# Reading an antibody interface on a HigA family antidote protein, one replacement at a time

Target, the HigA family addiction module antidote protein from Bacteria: MKTRDRRPTSVGEMLKEEFLLPLGLTQREFAEHLGLEVKAINRLVNNKTSISPIMALKIASALGTTPEFWMNLQIANDLWELKNSDIELPRPISA

Starting design, an antibody Fv numbered sequentially along each chain: VH: QVQLVQSGSEVKKPGASVTVSCKASGYTFNIGGIHWVRQAPGQGLEWIGWILIFSGKTNYGQKFEDRVSMTRETSISTAYMELRSLRSDDTAVYYCLTKLVTGLKLSEYWGQGTLVTVSS VL: DIQMTQSPSTLSASVGDRVTITCRASQTINKYLAWYQQKPGKAPNILIYKASTLINGVPARFSGGGSGTEFTLTISGLQPDDFATYYCQQLLLRPYTFGQGTKVEIK

Predicted starting complex, target first:
């Protein structure tokens, strides 16, 4: 199994599948807990927006995780998307 | 150590009310809530409803909506379930439970159960 | 409400047997199903959630499968500690309904 072919769990999937659903929370109930519009949580869950540092802080505080957990997950997804695209990368400067 | 400790057994007459308490200890940063489930003697499990600890917001099964009230007192980490207008078929063991996600792993913690007997 | 129907209601088995319990939902619940074990006089213990994910500490002989409307709990190599009643629960839509239970008895 190649790691290139395996997509990391998205921030939205992680939030929904590993936290909200096991805890029995709707997106609206979670948004209300955070003082946010439900649309903000819905967009994050459906991968329509990237998690920002401020959102990571709020979600981490509420769920008892670290904000780095969420930011690192976003970074992993972003890098995976780029590495599995046809992006052309510059050559090393010193070589 | 997460623990839920429930109030003791109750014997009630039809038409009365009962309140079961559920005292939580051993965890912090709890965003979720307390679920209530019952089990009549020799029967299966039945979900009654739940209360979110932070907001106090409740959701009840339709069967119970007119007769149940769930509350909590955060200062003593205790949830309460009141069932009104008791009938003999409300005789059951009543459980509280909470769910936690730690290290991406789900854990559930159940109270010991409270027997409520309704007899005429 | 989503109805959950377990089969069989009772099964007799011997230590070492492979047993399979089925749970059917009245509408799709995707993978949002949990399995519980309950012994007499005790609260239920969750074994599996999201249809197939084992709860930490649950023996590997327990496995879950299925999605949509049909789900299974399989115990491979039944042990004396496994004689109990098993319940499924759907976790998609409130009220979070349970199946009626399957009692696994010693033969």
């Amino acid at each position: 199994m190649k790691t290139r072919d395996r997509r990391p769990t998205s921030v939205g999937e992680m939030l929904k599948e590993e936290f909200l659903l096991p805890l029995g929370l709707t997106q609206r109930e979670f948004a209300e807990h955070l003082g946010l519009e439900v649309k903000a949580i819905n967009r994050l869950v459906n991968n329509k927006t990237s998690i920002s540092p401020i959102m990571a802080l709020k979600i981490a505080s509420a769920l008892g995780t670290t904000p780095e957990f969420w930011m690192n997950l976003q970074i992993a997804n972003d890098l995976w998307e780029l590495k599995n695209s046809d992006i052309e990368l510059p050559r090393p400067i010193s070589a | 150590q997460v623990q839920l400790v429930q109030s003791g057994s109750e014997v009630k007459k039809p038409g009365a009310s009962v309140t079961v308490s559920c005292k939580a200890s051993g965890y912090t940063f709890n965003i979720g809530g307390i679920h209530w489930v019952r089990q009549a003697p020799g029967q299966g499990l039945e979900w009654i409803g739940w209360i979110l600890i932070f907001s106090g917001k409740t959701n009840y099964g339709q069967k119970f909506e007119d007769r149940v009230s769930m509350t909590r007192e955060t200062s003593i980490s205790t949830a309460y379930m009141e069932l009104r207008s008791l009938r003999s078929d409300d005789t059951a063991v009543y459980y509280c439970l909470t769910k936690l996600v730690t290290g991406l792993k789900l854990s559930e913690y159940w109270g010991q159960g409270t027997l409520v007997t309704v007899s005429s | 409400d989503i109805q959950m129907t377990q089969s069989p209601s009772t099964l007799s088995a011997s230590v070492g047997d492979r047993v399979t319990i089925t749970c059917r939902a009245s509408q799709t619940i995707n993978k949002y199903l949990a399995w519980y074990q309950q012994k007499p006089g005790k609260a239920p213990n969750i074994l599996i959630y999201k249809a197939s994910t084992l709860i930490n500490g649950v023996p590997a002989r327990f496995s879950g499968g299925g999605s949509g409307t049909e789900f299974t709990l399989t115990i491979s190599g039944l042990q004396p500690d496994d004689f109990a009643t098993y319940y499924c629960q759907q976790l998609l839509l409130r009220p979070y309904t349970f199946g009626q239970g399957t009692k696994v008895e010693i033969k």

All structures and binding outcomes here are computed, not measured, and none should be taken as an experimental result.

## Trial 1: heavy L52→K

Heavy L52 sits in CDR-H2, where its greasy side chain rests against the target's E29. The replacement puts a long, positively charged lysine there. What happens when charge takes the place of grease beside an acidic residue?

Prediction: the variant is expected to be a far weaker binder, so L52 stays in the working design. The model finds no reliable placement for K52, so its new contacts cannot be read. Opposite charges might have been expected to help beside E29. The outcome suggests instead that losing leucine's nonpolar surface costs more than the charge returns, though that is an inference.

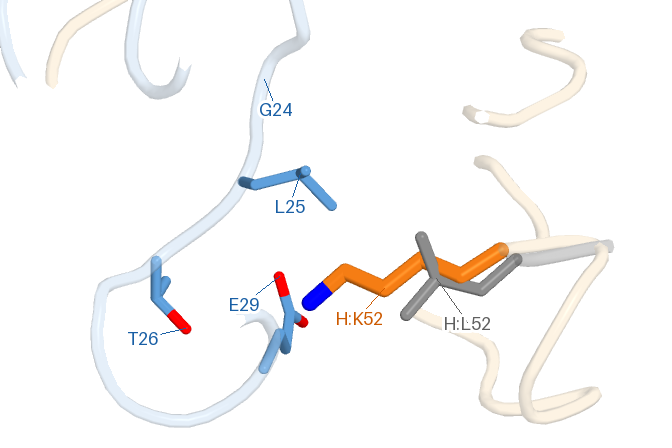
Heavy L52→K near target residues G24, L25, T26 and E29, with the old side chain in gray, the new one in orange and the target in blue, the variant laid onto the earlier design's pose. Each close-up shows one of several predicted models, with close polar atoms joined by dashes; only those that persist from model to model count as bonds in the text.

## Trial 2: heavy L106→R with light K31→D

Two replacements arrive together. Heavy L106, in CDR-H3, lies against the target's P22. Light K31, in CDR-L1, forms a salt bridge with the target's E17. One change brings a positive charge to a proline, and the other turns a positive charge negative. How does the pair fare?

Prediction: it comes out far behind, and neither replacement is carried forward. The variant's pose is too uncertain to show what R106 or D31 would touch. A likely contributor is D31, whose negative charge would face the like charge of E17, but the trial cannot divide the blame between the two positions.

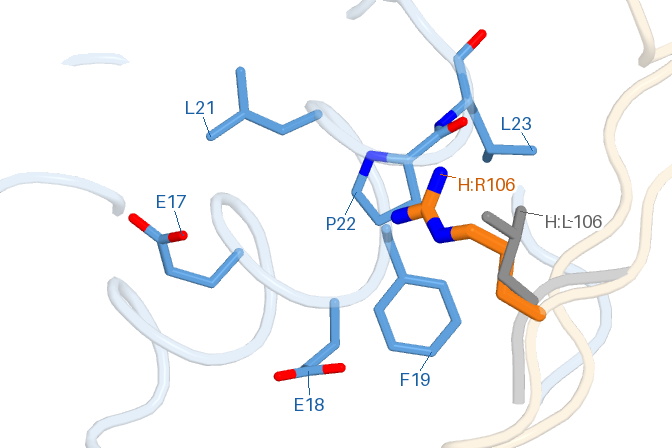
Heavy L106→R near target residues E17, E18, F19, L21, P22 and L23, with the variant laid onto the earlier design's pose.

## Trial 3: heavy L52→Y with light R94→M

This trial returns to heavy L52 and its contact with E29, now offering an aromatic ring with a hydroxyl. It also changes light R94, in CDR-L3, which hydrogen-bonds to the backbone of the target's G24 and forms a salt bridge with E29. Methionine is fairly long but uncharged. Can the interface absorb both changes?

Prediction: the double variant is predicted to bind far worse, and the working design keeps L52 and R94. Neither new residue has a trustworthy set of contacts. Methionine cannot supply arginine's charge, which is one plausible reason, but Y52 may share the cost.

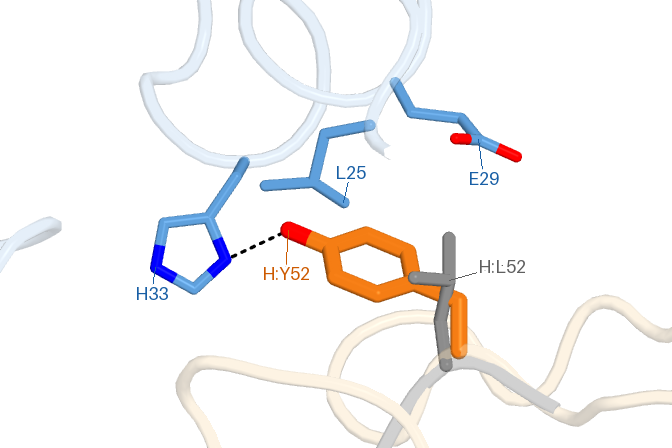
Heavy L52→Y near target residues L25, E29 and H33.

## Trial 4: heavy L104→D

Heavy L104, in CDR-H3, nestles among three nonpolar target residues: M14, F19 and F69. Aspartate is somewhat smaller than leucine and carries a negative charge. What does this greasy site make of it?

Prediction: the replacement is predicted to be severely harmful, and L104 remains. No dependable contacts emerge for D104. The probable reason is polarity: a charged group gives up its favorable contact with water when it is pushed among nonpolar side chains, and nothing in this trio offers a compensating charge.

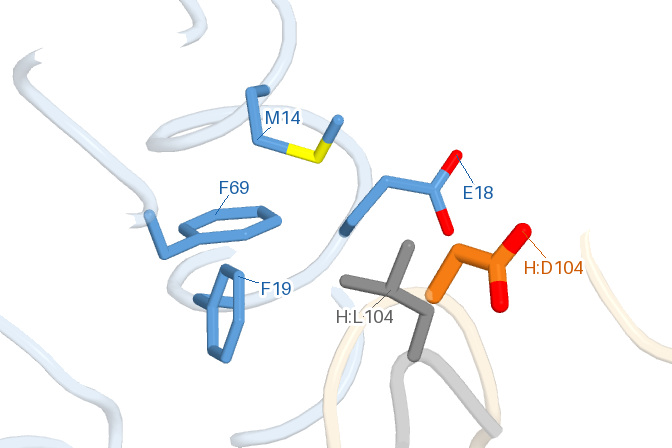
Heavy L104→D near target residues M14, E18, F19 and F69, with the variant laid onto the earlier design's pose.

## Trial 5: light R94→K

Light R94 is tested by itself here. It holds the backbone of G24 through a hydrogen bond and E29 through a salt bridge. Lysine keeps the positive charge on a different end group. Is that close enough?

Prediction: the replacement is predicted to be roughly harmless, with no clear gain or loss, so the working design keeps arginine. K94 retains the hydrogen bond to the G24 backbone, while the salt bridge with E29 disappears from the model. The surviving hydrogen bond may explain why so little changes.

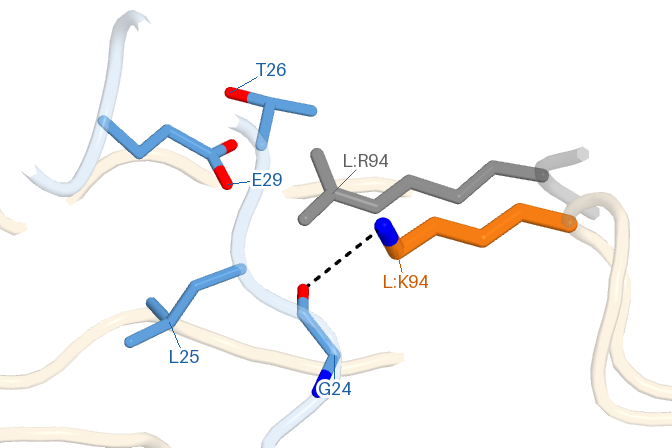
Light R94→K near target residues G24, L25, T26 and E29.

## Trial 6: heavy L52→F with light Y96→L

Heavy L52, still resting on E29, is now replaced by a purely nonpolar aromatic residue. Alongside it, light Y96 in CDR-L3, which only grazes the target's G24, becomes leucine. Does the pair shift the balance?

Prediction: it hardly moves, and the variant is expected to bind about as well as the working design, which stays unchanged. F52 reaches both L25 and E29, whereas L96 has no lasting contact with the target. Nearby, heavy F54 gains contact with E32 and heavy K99 with L23, while heavy I31 loses L25. These gains and losses may offset one another, though the trial cannot show what each replacement does alone.

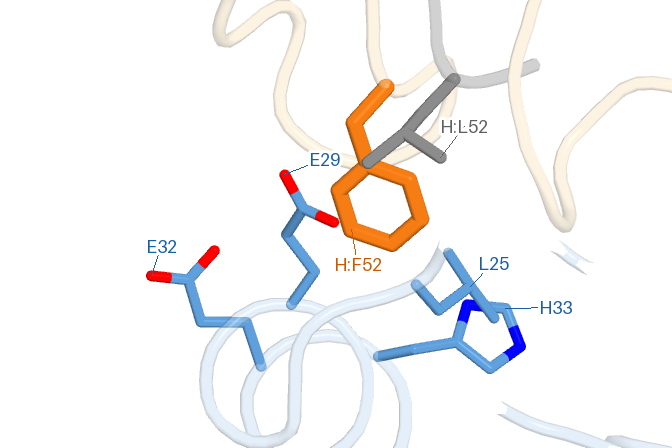
Heavy L52→F near target residues L25, E29, E32 and H33.

## Trial 7: heavy V101→L

Heavy V101, in CDR-H3, touches the target's F19 and L23. Leucine is just as nonpolar but slightly larger. Does more grease mean more grip?

Prediction: the variant is a poorer predicted binder, by a plain margin, and V101 stays. The model is unsure where L101 settles. Since both residues are nonpolar, the difference probably lies in size or shape: the extra bulk may not fit well beside F19 and L23.

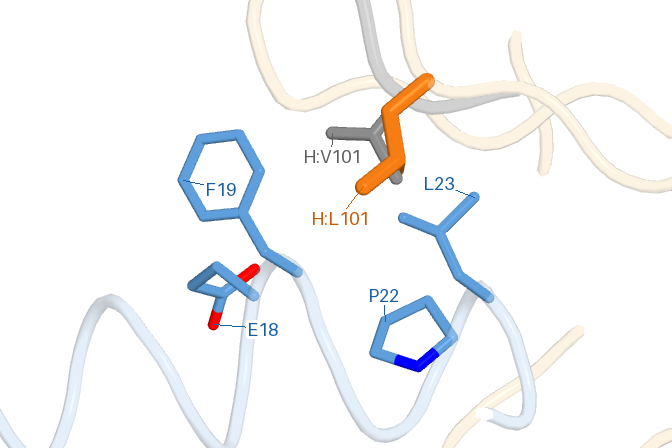
Heavy V101→L near target residues E18, F19, P22 and L23.

## Trial 8: light Y49→F

Light Y49 is a framework residue, yet it reaches the target and lies against P22. Phenylalanine keeps the ring and drops the hydroxyl. Is that hydroxyl needed?

Prediction: apparently not, as the replacement comes out level with the working design, which nevertheless retains Y49. F49 keeps the same contact with P22. The aromatic ring therefore seems to do most of the work here.

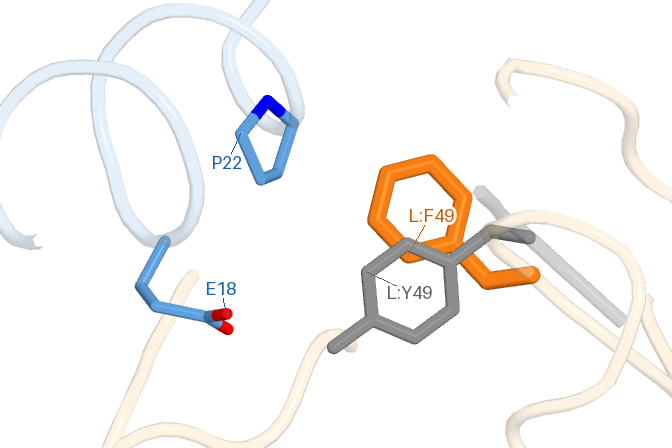
Light Y49→F near target residues E18 and P22.

## Trial 9: heavy K99→Y with light Y96→S

Heavy K99, in CDR-H3, skims the target's P22 and L23. Light Y96 has a similarly slight contact with G24. The first becomes aromatic and the second becomes small and polar. How much can depend on two such marginal contacts?

Prediction: a great deal, since the pair is predicted to bind far worse and both original residues are kept. Neither Y99 nor S96 is placed with any certainty. The slight starting contacts do not account for so large a drop, and the trial does not reveal which replacement drives it.

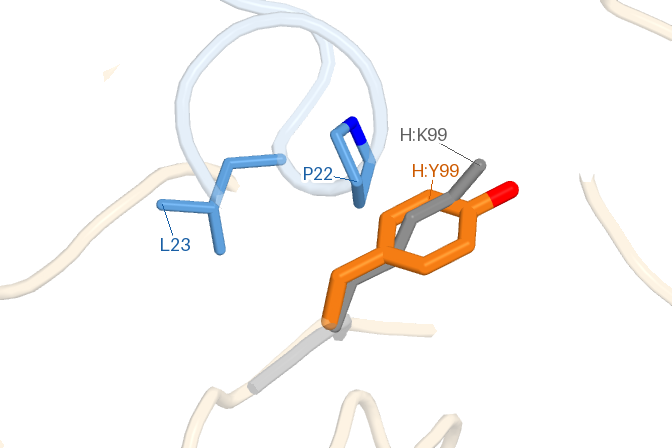
Heavy K99→Y near target residues P22 and L23, with the variant laid onto the earlier design's pose.

## Trial 10: heavy N59→T with light Y32→W

Heavy N59, in CDR-H2, has no steady contact with the target. Light Y32, in CDR-L1, hydrogen-bonds to E17 and lies against L21. Tryptophan offers a larger aromatic surface. What follows when both positions change?

Prediction: the pair is expected to be a stronger binder, and both replacements join the working design. T59 still touches nothing steadily. W32 gives up the hydrogen bond but rests on both E17 and L21. The broader ring system is a plausible source of the gain, although N59→T was never separated from it.

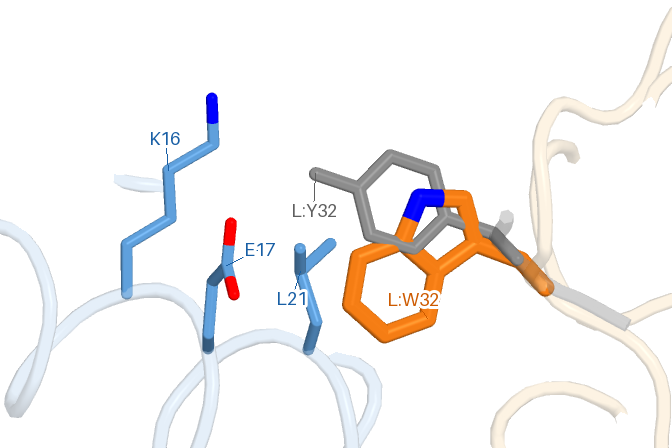
Light Y32→W near target residues K16, E17 and L21.

## Trial 11: light R94→S

Light R94 still reaches the G24 backbone and E29 in the updated working design. Serine can form hydrogen bonds, but it is short and uncharged. Can it stand in?

Prediction: the replacement is predicted to be very harmful, and R94 is retained. S94 has no contacts that can be read with confidence. Lysine made little difference here earlier, so the likely need is for a long, positively charged side chain rather than for arginine alone.

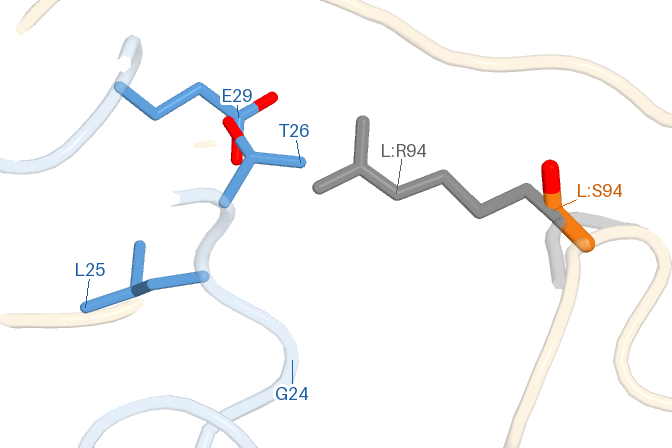
Light R94→S near target residues G24, L25, T26 and E29.

## Trial 12: heavy G32→R with heavy L104→V

Heavy G32, in CDR-H1, makes only slight contact with the target's L25 and would become a large, charged residue. Heavy L104, set among M14, F19 and F69, would become the smaller valine. Can the interface take bulk in one place and a trim in another?

Prediction: the double variant falls far behind, and neither replacement is adopted. The positions of R32 and V104 remain unclear. Valine stays nonpolar but fills less space, while arginine adds both bulk and charge; either could contribute, and nothing here separates them.

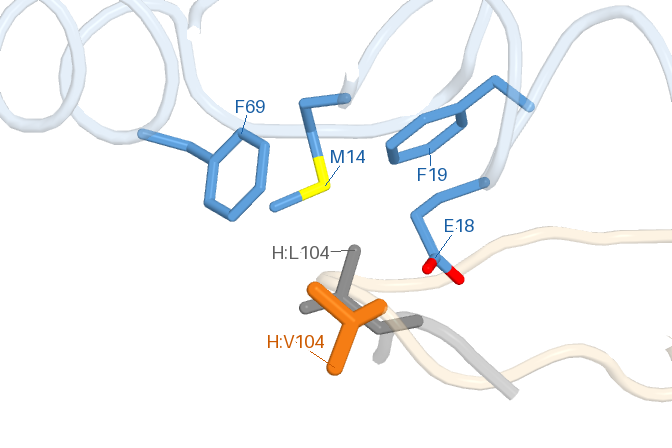
Heavy L104→V near target residues M14, E18, F19 and F69.

## Trial 13: heavy K57→S with light L93→E

Heavy K57, in CDR-H2, forms a salt bridge with the target's E32. Light L93, in CDR-L3, has no steady contact. The trial removes a positive charge from the heavy chain and adds a negative one to the light. What becomes of the binding?

Prediction: the variant is a better predicted binder, and both replacements are carried forward. Neither S57 nor E93 steadily touches the target, and the salt bridge with E32 is gone. The contacts do not explain this gain, nor can it be assigned to either position.

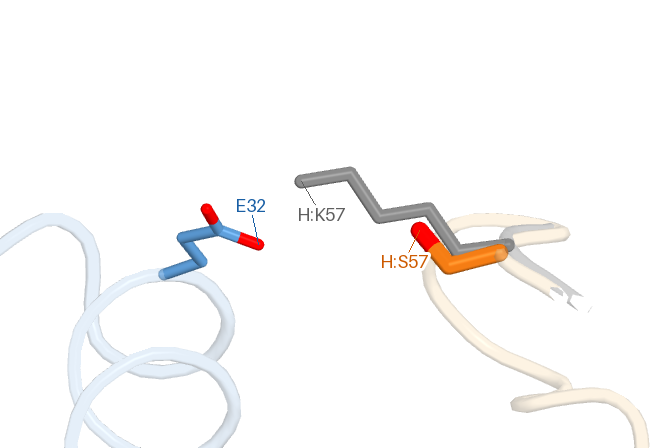
Heavy K57→S near target residue E32.

## Trial 14: heavy L106→R with light K31→I

Heavy L106→R returns, again replacing the contact with P22. This time light K31, the salt-bridge partner of E17, becomes isoleucine, which is neutral rather than negative. Does removing the charge work out differently from reversing it?

Prediction: the pair is again expected to be a much weaker binder, leaving L106 and K31 in place. The model gives no secure contacts for either new residue. Isoleucine cannot pair with E17's charge, but R106 is present in both failed pairs, so its share remains unknown.

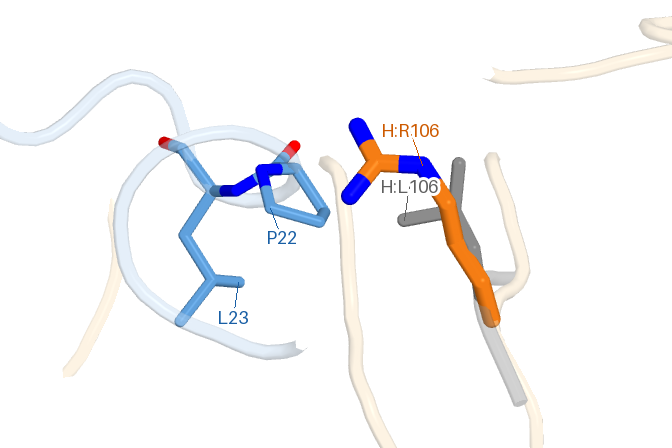
Heavy L106→R near target residues P22 and L23, with the variant laid onto the earlier design's pose.

## Trial 15: light Y96→L

In the current working design, light Y96 does more than graze the target: it hydrogen-bonds to the backbone of G24. Leucine is nonpolar and has no ring. Does the position now depend on tyrosine?

Prediction: the replacement is predicted to be plainly harmful, and Y96 stays. L96 has no steady contact with the target. Leucine's side chain cannot form the hydrogen bond, which is a simple likely reason.

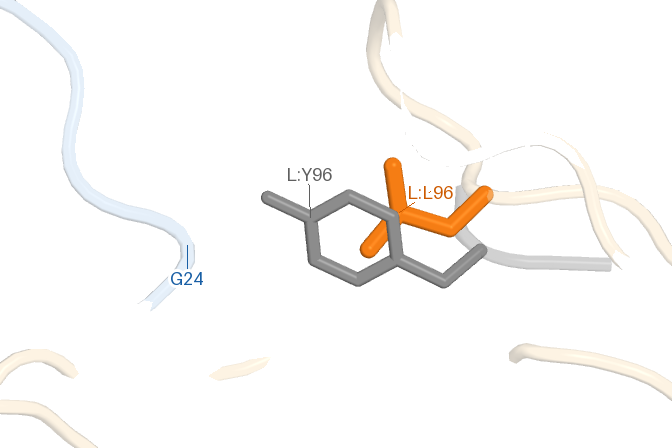
Light Y96→L near target residue G24.

## Trial 16: light Y96→W

The same tyrosine, with its hydrogen bond to the G24 backbone, is now exchanged for tryptophan. The ring system grows. Is the exchange worthwhile?

Prediction: the variant comes out ahead, and W96 enters the working design. The hydrogen bond is lost, but W96 rests directly against G24. The larger aromatic surface probably more than makes up for the missing bond.

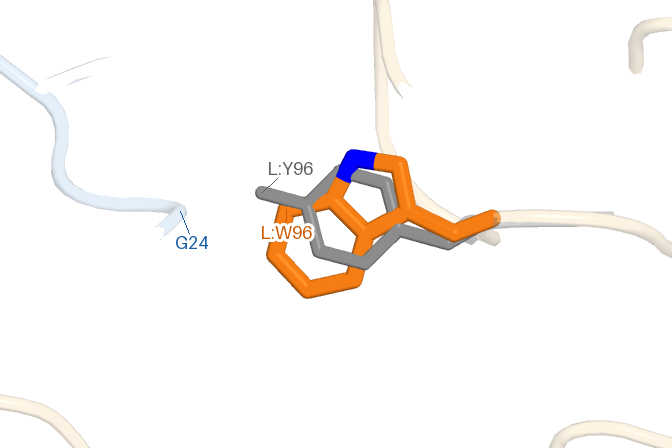
Light Y96→W near target residue G24.

## Trial 17: light R94→K with light W96→Y

Light R94 holds the G24 backbone and E29, while W96 lies against G24. Lysine is tried again at 94, together with a return to tyrosine at 96. Does the interface tolerate both?

Prediction: the pair is predicted to bind far worse, and R94 and W96 remain. K94 keeps its hydrogen bond to the G24 backbone but loses E29, and Y96 only brushes G24. Weaker contact at both positions may add up, though their separate costs in this combination are not resolved.

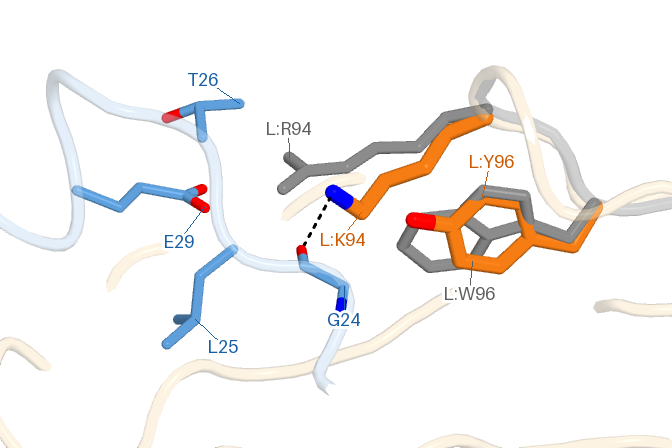
Light R94→K and W96→Y near target residues G24, L25, T26 and E29.

## The final design

The best design carries heavy K57→S and N59→T with light Y32→W, L93→E and Y96→W. It is expected to be a far stronger binder than the starting design, although its modelled interface is only moderately certain.

Final design: VH: QVQLVQSGSEVKKPGASVTVSCKASGYTFNIGGIHWVRQAPGQGLEWIGWILIFSGSTTYGQKFEDRVSMTRETSISTAYMELRSLRSDDTAVYYCLTKLVTGLKLSEYWGQGTLVTVSS VL: DIQMTQSPSTLSASVGDRVTITCRASQTINKWLAWYQQKPGKAPNILIYKASTLINGVPARFSGGGSGTEFTLTISGLQPDDFATYYCQQLLERPWTFGQGTKVEIK

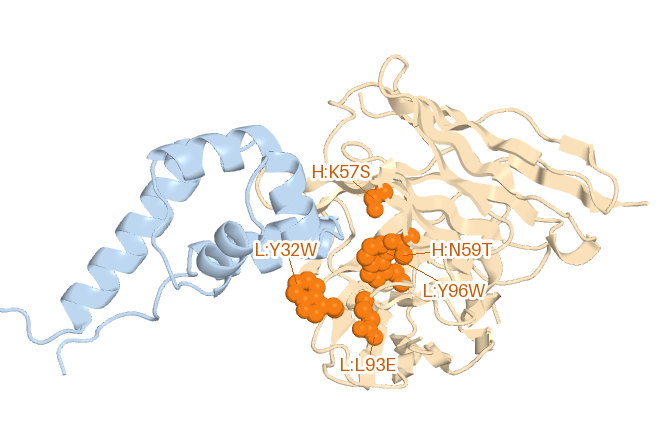
The whole final complex, with the target in pale blue, the binder in pale orange and the side chains that differ from the start as orange spheres.

## What this target wants from a binder

The predictions favor a nonpolar core from the heavy chain. Position 104 wants leucine among M14, F19 and F69: aspartate is strongly disfavored, while valine was tested only with G32→R. Position 101 favors valine over the larger leucine. At 52, leucine is the safest choice and lysine should be avoided; phenylalanine appears tolerable, but only in a pair, and tyrosine's effect is unresolved.

The light chain meets the acidic side of the target. Position 94 needs a long, positive side chain. Arginine is the safer choice, because lysine is neutral in one setting and part of a much weaker pair in another; serine is strongly disfavored. K31 and K50 form salt bridges with E17 and E18, but K31 was changed only alongside L106→R, and K50 was never tested.

Broad aromatic residues also suit the light chain. Tryptophan is favored at 96 beside G24, and probably at 32 beside E17 and L21, though that gain came with N59→T. At 49, either tyrosine or phenylalanine serves against P22.

Not every charge pair is essential: the design improves in the prediction when K57 gives up its link to E32, though L93→E changed at the same time. Overall, the predictions favor preserving the nonpolar heavy-chain contacts, keeping a positive charge at light 94, and seeking aromatic surface on the light chain.